The target is a type II toxin-antitoxin system VapC family toxin from Pirellulaceae.

Target sequence: MFILDTDHLSIIERRTGDEYERIISKVKEHGAGNVFVTVASMHEQFLGWHNAIAKCKDEVARVQPYRRLAALSATYRQSQMLSCTDAAAREFQRLRGEKIRIDTMDLRIASIALVNQKTIVTRNRIDYERVPGLQVEDWTSQP

Starting minibinder sequence: GKEEAVKEFKEILKKKKEKIKKAGEEEADEIYLEMLDEFSEFLEKYFDPKEQEKFSFLDLDVMIS

Computed backbone of the complex, before any changes:
Amino acid sequence: MFILDTDHLSIIERRTGDEYERIISKVKEHGAGNVFVTVASMHEQFLGWHNAIAKCKDEVARVQPYRRLAALSATYRQSQMLSCTDAAAREFQRLRGEKIRIDTMDLRIASIALVNQKTIVTRNRIDYERVPGLQVEDWTSQP
Amino acid sequence: GKEEAVKEFKEILKKKKEKIKKAGEEEADEIYLEMLDEFSEFLEKYFDPKEQEKFSFLDLDVMIS
């Protein structure tokens, strides 16, 4: 079973292009019920829109970012979302002690994937492959 | 039955997908929210709670692919 990294989720939101079609083809092949998201990705995407809203100069400019937040919230409500459990937090702390060169949010997603025995689907193969025992795929690439 | 309802729902979704292709970014977000709302209502009408838990937003994208 699989976890979509934030980069794949962002591509899906566009709902067009070759990378989108390749990702959805893989979702269809494996079955949507075998594809999960994480609260860490939700957090990253919400932070992105929070920052965009903070940069808006007037209230009319905020309409579009708030629509994106509403869409994002609705998407995650209708999702198979994995949370940061005690087990994932302990795995995170264990991996941080190994001083792996990976961003903190990516390490959170990796920890969730390890304790749930799921493959991470990401464009960032190089960083995730540094995590021992983690299975990594990229669904944006051609076969 | 469920099969005909799914078929009809897929046709509705494909029409909305065509609208998204033509829409600006703001209108596309609104159409997507409509698709999610309609999907939720569709699931409630034709599937019990345990069946509903097996569906995600990705099923929308598979249905319109």

All structures and outcomes here are computed predictions, and no binding has been measured.

Round 1 changes the binder's lysine 17 to phenylalanine and glutamate 26 to aspartate. Predicted binding is stronger, and this becomes the working design. In helix 1, position 17 trades a salt bridge with target Glu21 for packing against target Arg15. In helix 2, the shorter Asp26 keeps the bridge to target Arg67 and now nestles against that residue and target Gln64. Either change could account for the gain.

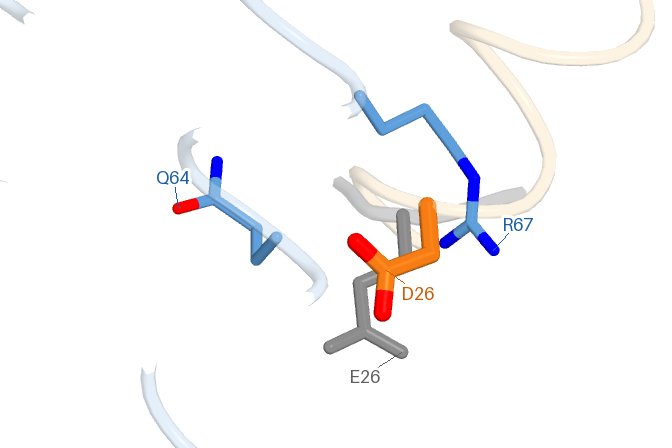
Glutamate 26 to aspartate, with the old side chain gray, the new one orange, and target Gln64 and Arg67 blue. The close-ups each come from a single predicted structure, whose polar contacts are dashed; the text goes by what most predictions agree on, which may be fewer bonds.

Round 2 changes phenylalanine 17 to arginine and phenylalanine 57 to aspartate, and predicted binding is far weaker. Arg17 recovers the bridge to target Glu21 but leaves target Arg15. In helix 4, Asp57 keeps a backbone hydrogen bond to target Gln78 but loses the ring's contacts with target Leu9 and Val37. A charge probably suits this greasy patch poorly. Neither change stays.

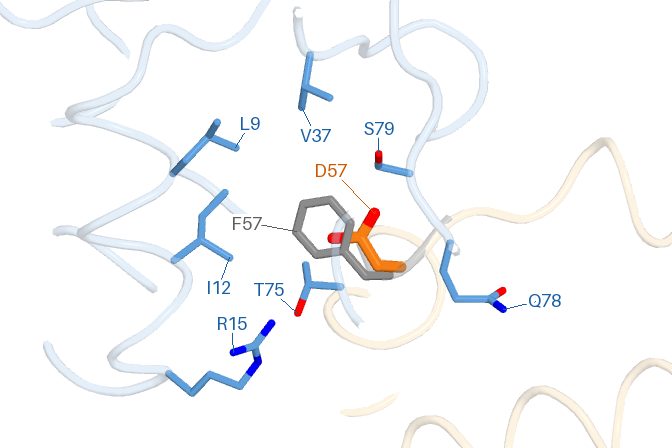
Phenylalanine 57 to aspartate, near target Leu9, Val37, Thr75 and Gln78.

In round 3, glutamate 44 to lysine and aspartate 61 to leucine leave predicted binding about the same, so neither is adopted. Position 44 has no lasting target contact. Leu61 still touches target Ile24 but gives up a salt bridge to target Arg15 and a hydrogen bond to target Tyr20. New contacts, including a bridge from binder Asp29 to target Arg15, may compensate.

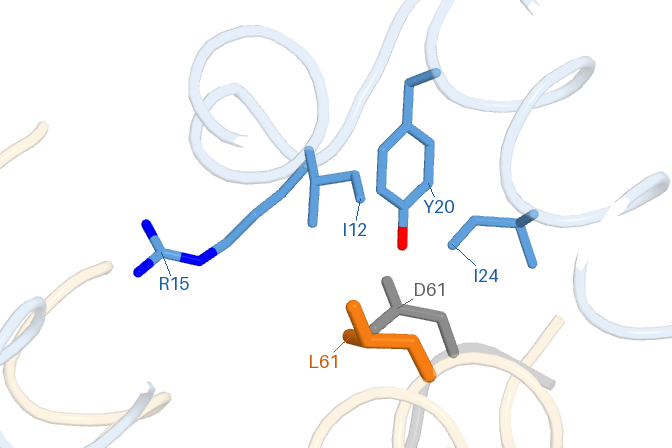
Aspartate 61 to leucine, beside target Arg15, Tyr20 and Ile24.

Round 4 pairs tyrosine 32 to aspartate with phenylalanine 57 to leucine. Predicted binding is much weaker, and both are dropped. Tyr32 in the working design hydrogen-bonds to target Arg15 and Thr75. Removing two interface rings may be costly, but the variant cannot be placed reliably, so its contacts are unknown.

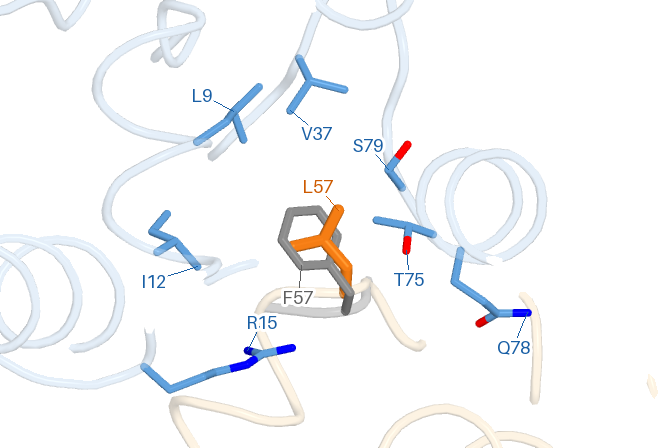
Phenylalanine 57 to leucine, with target Leu9, Val37 and Thr75.

Round 5 tries leucine 33 to aspartate and valine 62 to alanine, giving weaker predicted binding. Leu33 lies against target Ala70 and Ala71, and Val62 against target Val27 and Lys28, whereas their replacements only graze the surface. Lost nonpolar packing probably outweighs a new bridge from binder Asp37 to target Arg77. The working design stands.

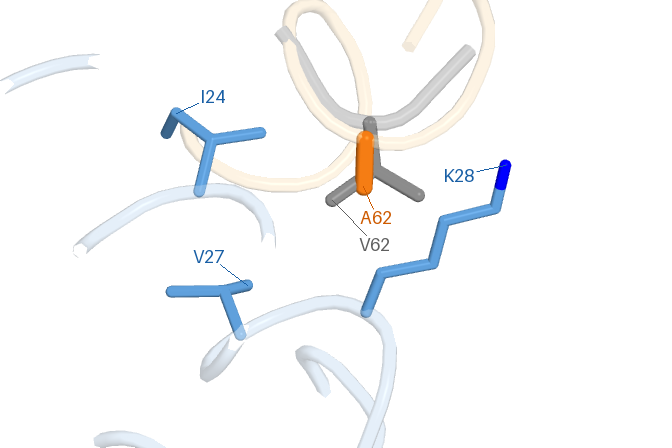
Valine 62 to alanine, facing target Ile24, Val27 and Lys28.

With glutamate 30 to aspartate and serine 56 to proline in round 6, predicted binding is far weaker, and the pair is discarded. Glu30 forms a salt bridge with target Arg67, while Ser56 sits in a loop skimming target Gln78 to Gln80. Proline might distort that loop, though the variant's placement is too uncertain to tell.

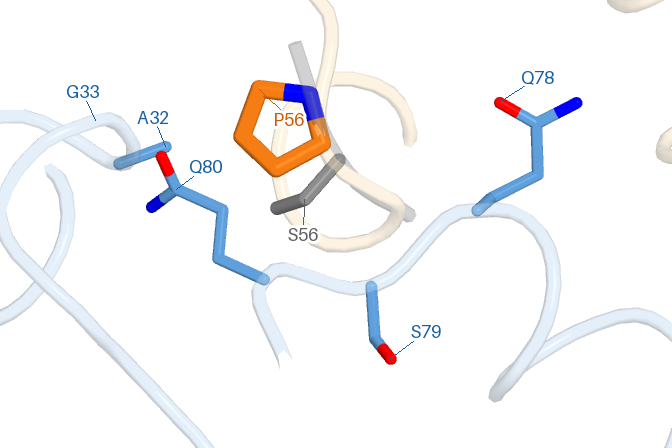
Serine 56 to proline, near target Gln78, Ser79 and Gln80.

Round 7 changes phenylalanine 17 to leucine and serine 56 to aspartate. Predicted binding is again far weaker, and neither is kept. Leu17 still meets target Arg15, and Asp56 remains in light contact, so these sites explain little. Elsewhere, binder Tyr32 loses its hydrogen bond to target Arg15, and binder Phe39 and Leu58 part from target Gln78 and Leu4, respectively.

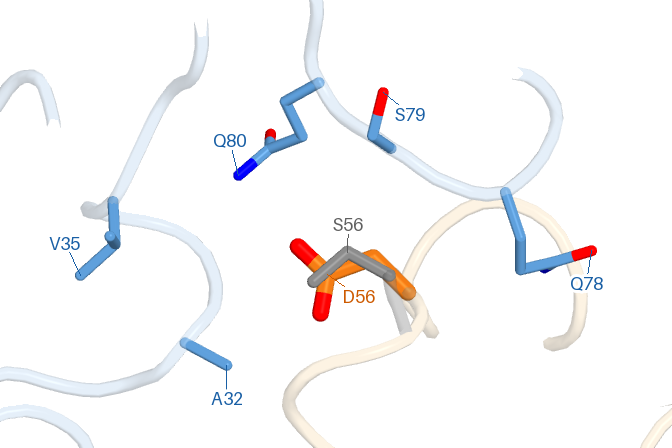
Serine 56 to aspartate, with target Ala32, Val35 and Ser79.

Round 8 brings glutamate 53 to leucine and aspartate 59 to leucine. The result is much weaker predicted binding, so both are set aside. The original acids merely brush target Gln80 and Ala32, respectively, and the variant has no dependable placement. The contacts do not explain the loss.

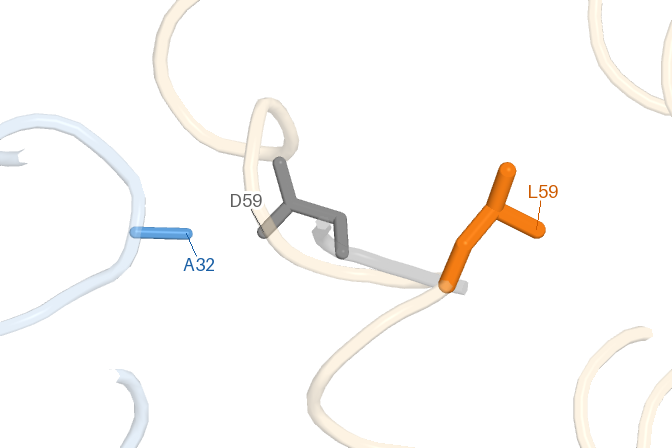
Aspartate 59 to leucine near target Ala32, with the variant laid onto the earlier design's pose.

Round 9 changes isoleucine 20 to leucine and tyrosine 32 to tryptophan. Predicted binding is stronger, and both enter the working design. Trp32 lacks tyrosine's hydrogen bond to target Arg15 but still rests against it and still bonds to target Thr75. A broader ring may suit arginine's flat, charged end. Position 20 makes no steady target contact either way, though it could act through the binder's fold.

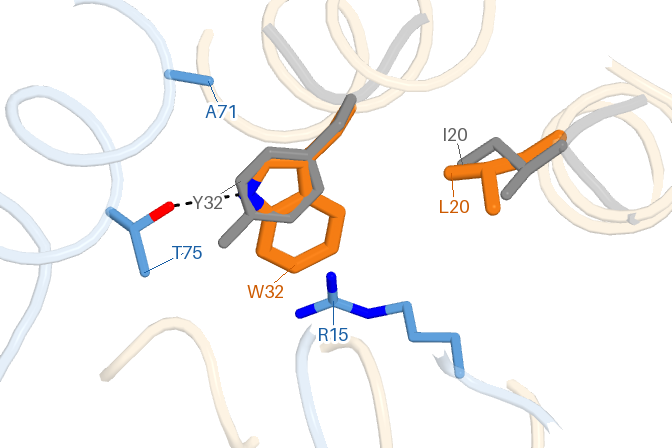
Tyrosine 32 to tryptophan and isoleucine 20 to leucine, with target Arg15, Ala71 and Thr75.

In round 10, phenylalanine 57 to serine and aspartate 61 to phenylalanine make predicted binding weaker and are not retained. Ser57 holds the backbone bond to target Gln78 but loses packing with target Thr75 and Ser79. Phe61 spreads over target Ile12, Arg15, Tyr20 and Ile24 without aspartate's salt bridge or hydrogen bond. The new ring apparently cannot repay the combined losses.

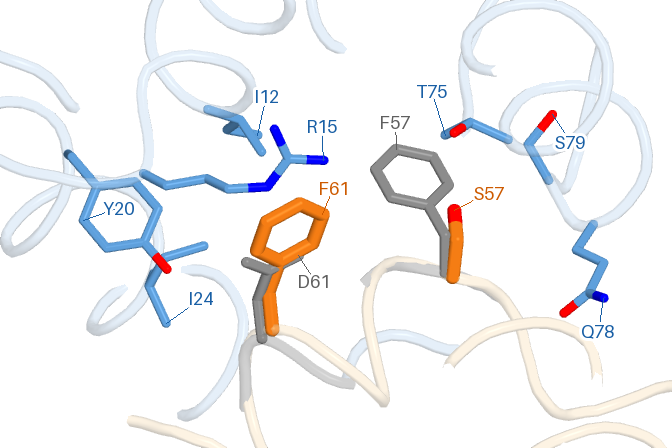
Aspartate 61 to phenylalanine and phenylalanine 57 to serine, with target Arg15, Tyr20, Thr75 and Gln78.

Round 11 combines glutamate 30 to tyrosine with aspartate 61 to tryptophan. Predicted binding comes out weaker, leaving the working design as it is. Tyr30 touches and hydrogen-bonds to target Arg67, and Trp61 covers the same patch as Phe61. Each change removes a salt bridge, suggesting that at least one of target Arg67 and Arg15 prefers an acid at these positions.

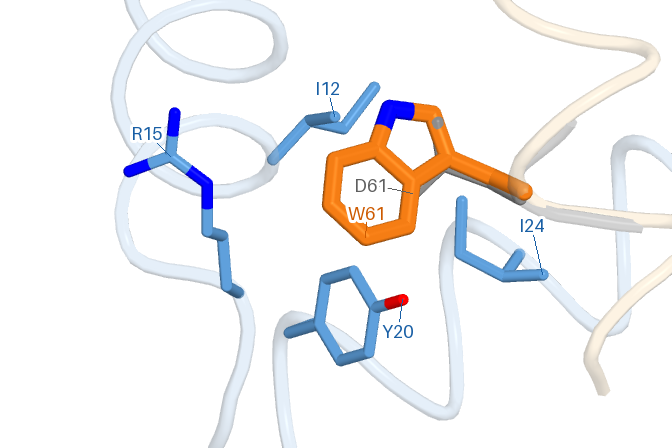
Aspartate 61 to tryptophan, among target Ile12, Arg15, Tyr20 and Ile24.

Round 12 changes leucine 33 to isoleucine and serine 40 to arginine. Predicted binding is stronger, and both are carried forward. Leu33 by now contacts only target Ala71, while Ile33 also reaches target Ala70. Further along helix 2, Ser40 hardly meets target Gln78, whereas Arg40 lies against target Arg77. Arginines can stack despite their like charges, so added packing at either position may be responsible.

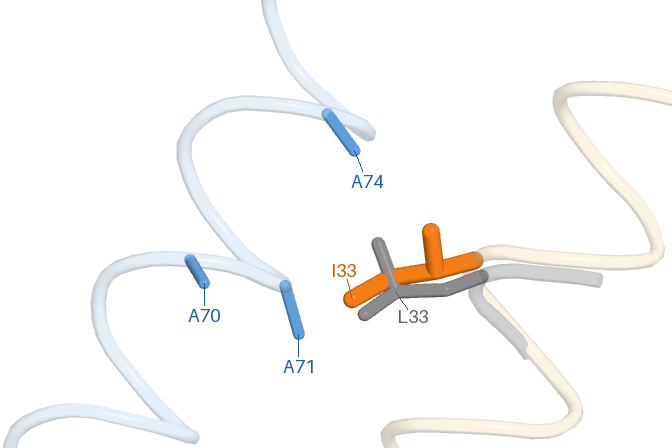
Leucine 33 to isoleucine, opposite target Ala70, Ala71 and Ala74.

Round 13 tries arginine 40 to isoleucine and phenylalanine 57 to tyrosine. Predicted binding is weaker, and neither stays. Ile40 loses contact with target Arg77. Tyr57 preserves most of phenylalanine's contacts but not the one with target Val37, perhaps because its hydroxyl fits that nonpolar spot poorly. Nearby, binder Phe55 loses its backbone hydrogen bond to target Gln78.

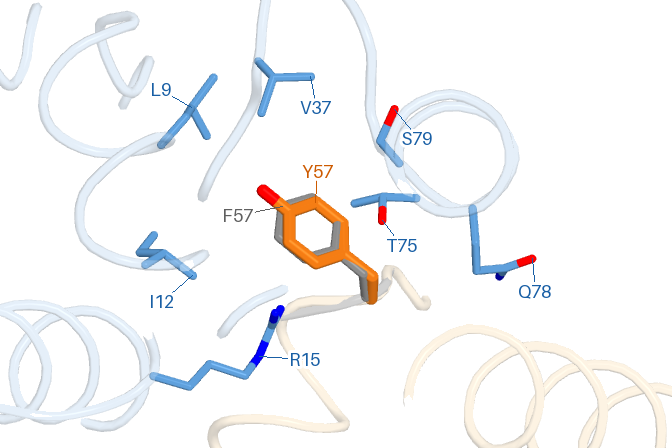
Phenylalanine 57 to tyrosine, near target Val37, Thr75, Gln78 and Ser79.

After glutamate 30 to aspartate and glutamate 53 to lysine in round 14, predicted binding is essentially unchanged, and the working design stands. Asp30 keeps the packing and salt bridge with target Arg67, and position 53 in helix 3 still only grazes target Gln80. This tolerance points to proline as the likelier cause in round 6, although the surrounding design differs.

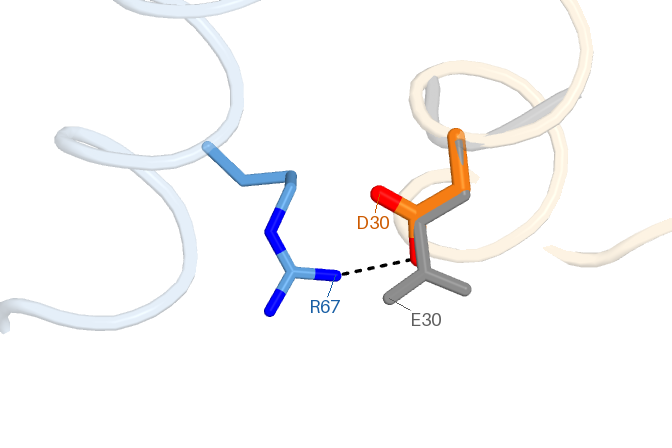
Glutamate 30 to aspartate, beside target Arg67.

Round 15 changes phenylalanine 39 to tyrosine and arginine 40 to glutamate. Weaker predicted binding rules the pair out. Tyr39 largely loses phenylalanine's contact with target Gln78, while Glu40 replaces packing against target Arg77 with a salt bridge. Close fit may matter more here than pairing opposite charges.

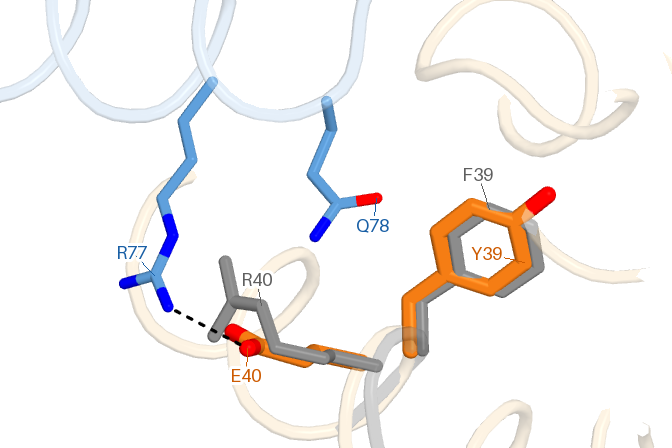
Arginine 40 to glutamate and phenylalanine 39 to tyrosine, with target Arg77 and Gln78.

Round 16 pairs isoleucine 33 to alanine with phenylalanine 39 to tyrosine. Predicted binding is far weaker, and both are dropped. Ala33 no longer reaches target Ala70 and Ala71, and binder Glu25 loses its hydrogen bond to target Gln64. Since Tyr39 keeps contact with target Gln78 this time, the small side chain at 33 is the likelier cause, though it is not tested alone.

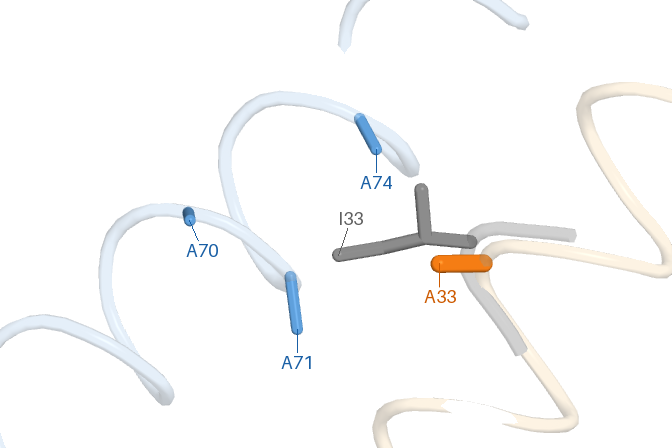
Isoleucine 33 to alanine, opposite target Ala70, Ala71 and Ala74.

Round 17 changes glutamate 25 to aspartate and lysine 54 to glutamate. Predicted binding holds about level, and neither is adopted. Asp25 loses the hydrogen bond to target Gln64, suggesting that it contributes little. Position 54 just skims target Gly33 and Gln80 with either charge.

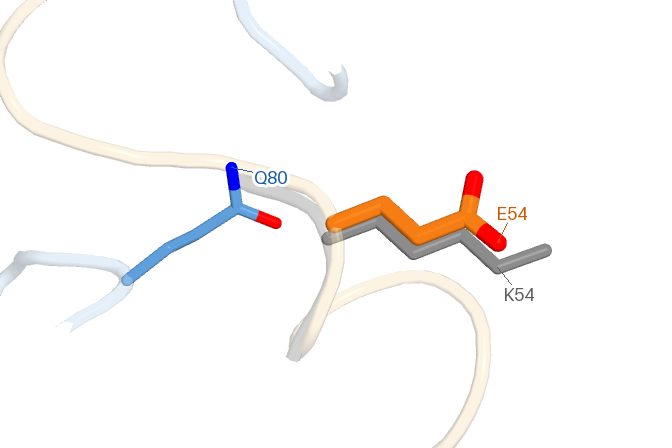
Lysine 54 to glutamate, near target Gln80.

The best design is that of round 12, carrying Phe17, Leu20, Asp26, Trp32, Ile33 and Arg40. Its predicted binding is far stronger than the starting design's, and its interface is modelled with confidence.

Final sequence: GKEEAVKEFKEILKKKFEKLKKAGEDEADEIWIEMLDEFREFLEKYFDPKEQEKFSFLDLDVMIS

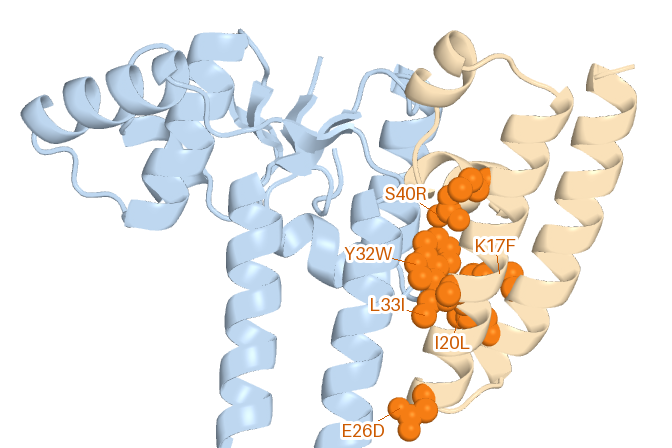
The whole final complex, with the target pale blue, the binder pale orange, and side chains that differ from the start as orange spheres.

Against this target, the predictions favor an interface carried mainly by binder helices 2 and 4, though paired changes make each single preference an inference. On helix 2, they favor tryptophan at 32 by target Arg15 and Thr75, and branched nonpolar Ile33 and Leu36 over target Ala70, Ala71 and Ala74. Acids at 29 and 30 meet target Arg68 and Arg67, with either acid serving at 30. Binder Asp26, Phe39 and Arg40 fit against target Gln64, Gln78 and Arg77, respectively, while Phe17 in helix 1 meets target Arg15.

On helix 4, they favor phenylalanine at 57, its backbone bonded to target Gln78, nonpolar Leu58 and Val62 around target Val27, and aspartate at 61 for target Arg15 and Tyr20, although leucine appears tolerated there. They argue against small or charged residues at 33, replacing Phe57, large rings at 61, tyrosine at 39, proline or aspartate at 56, and leucines at 53 and 59 together. They also disfavor giving up close packing for a new salt bridge.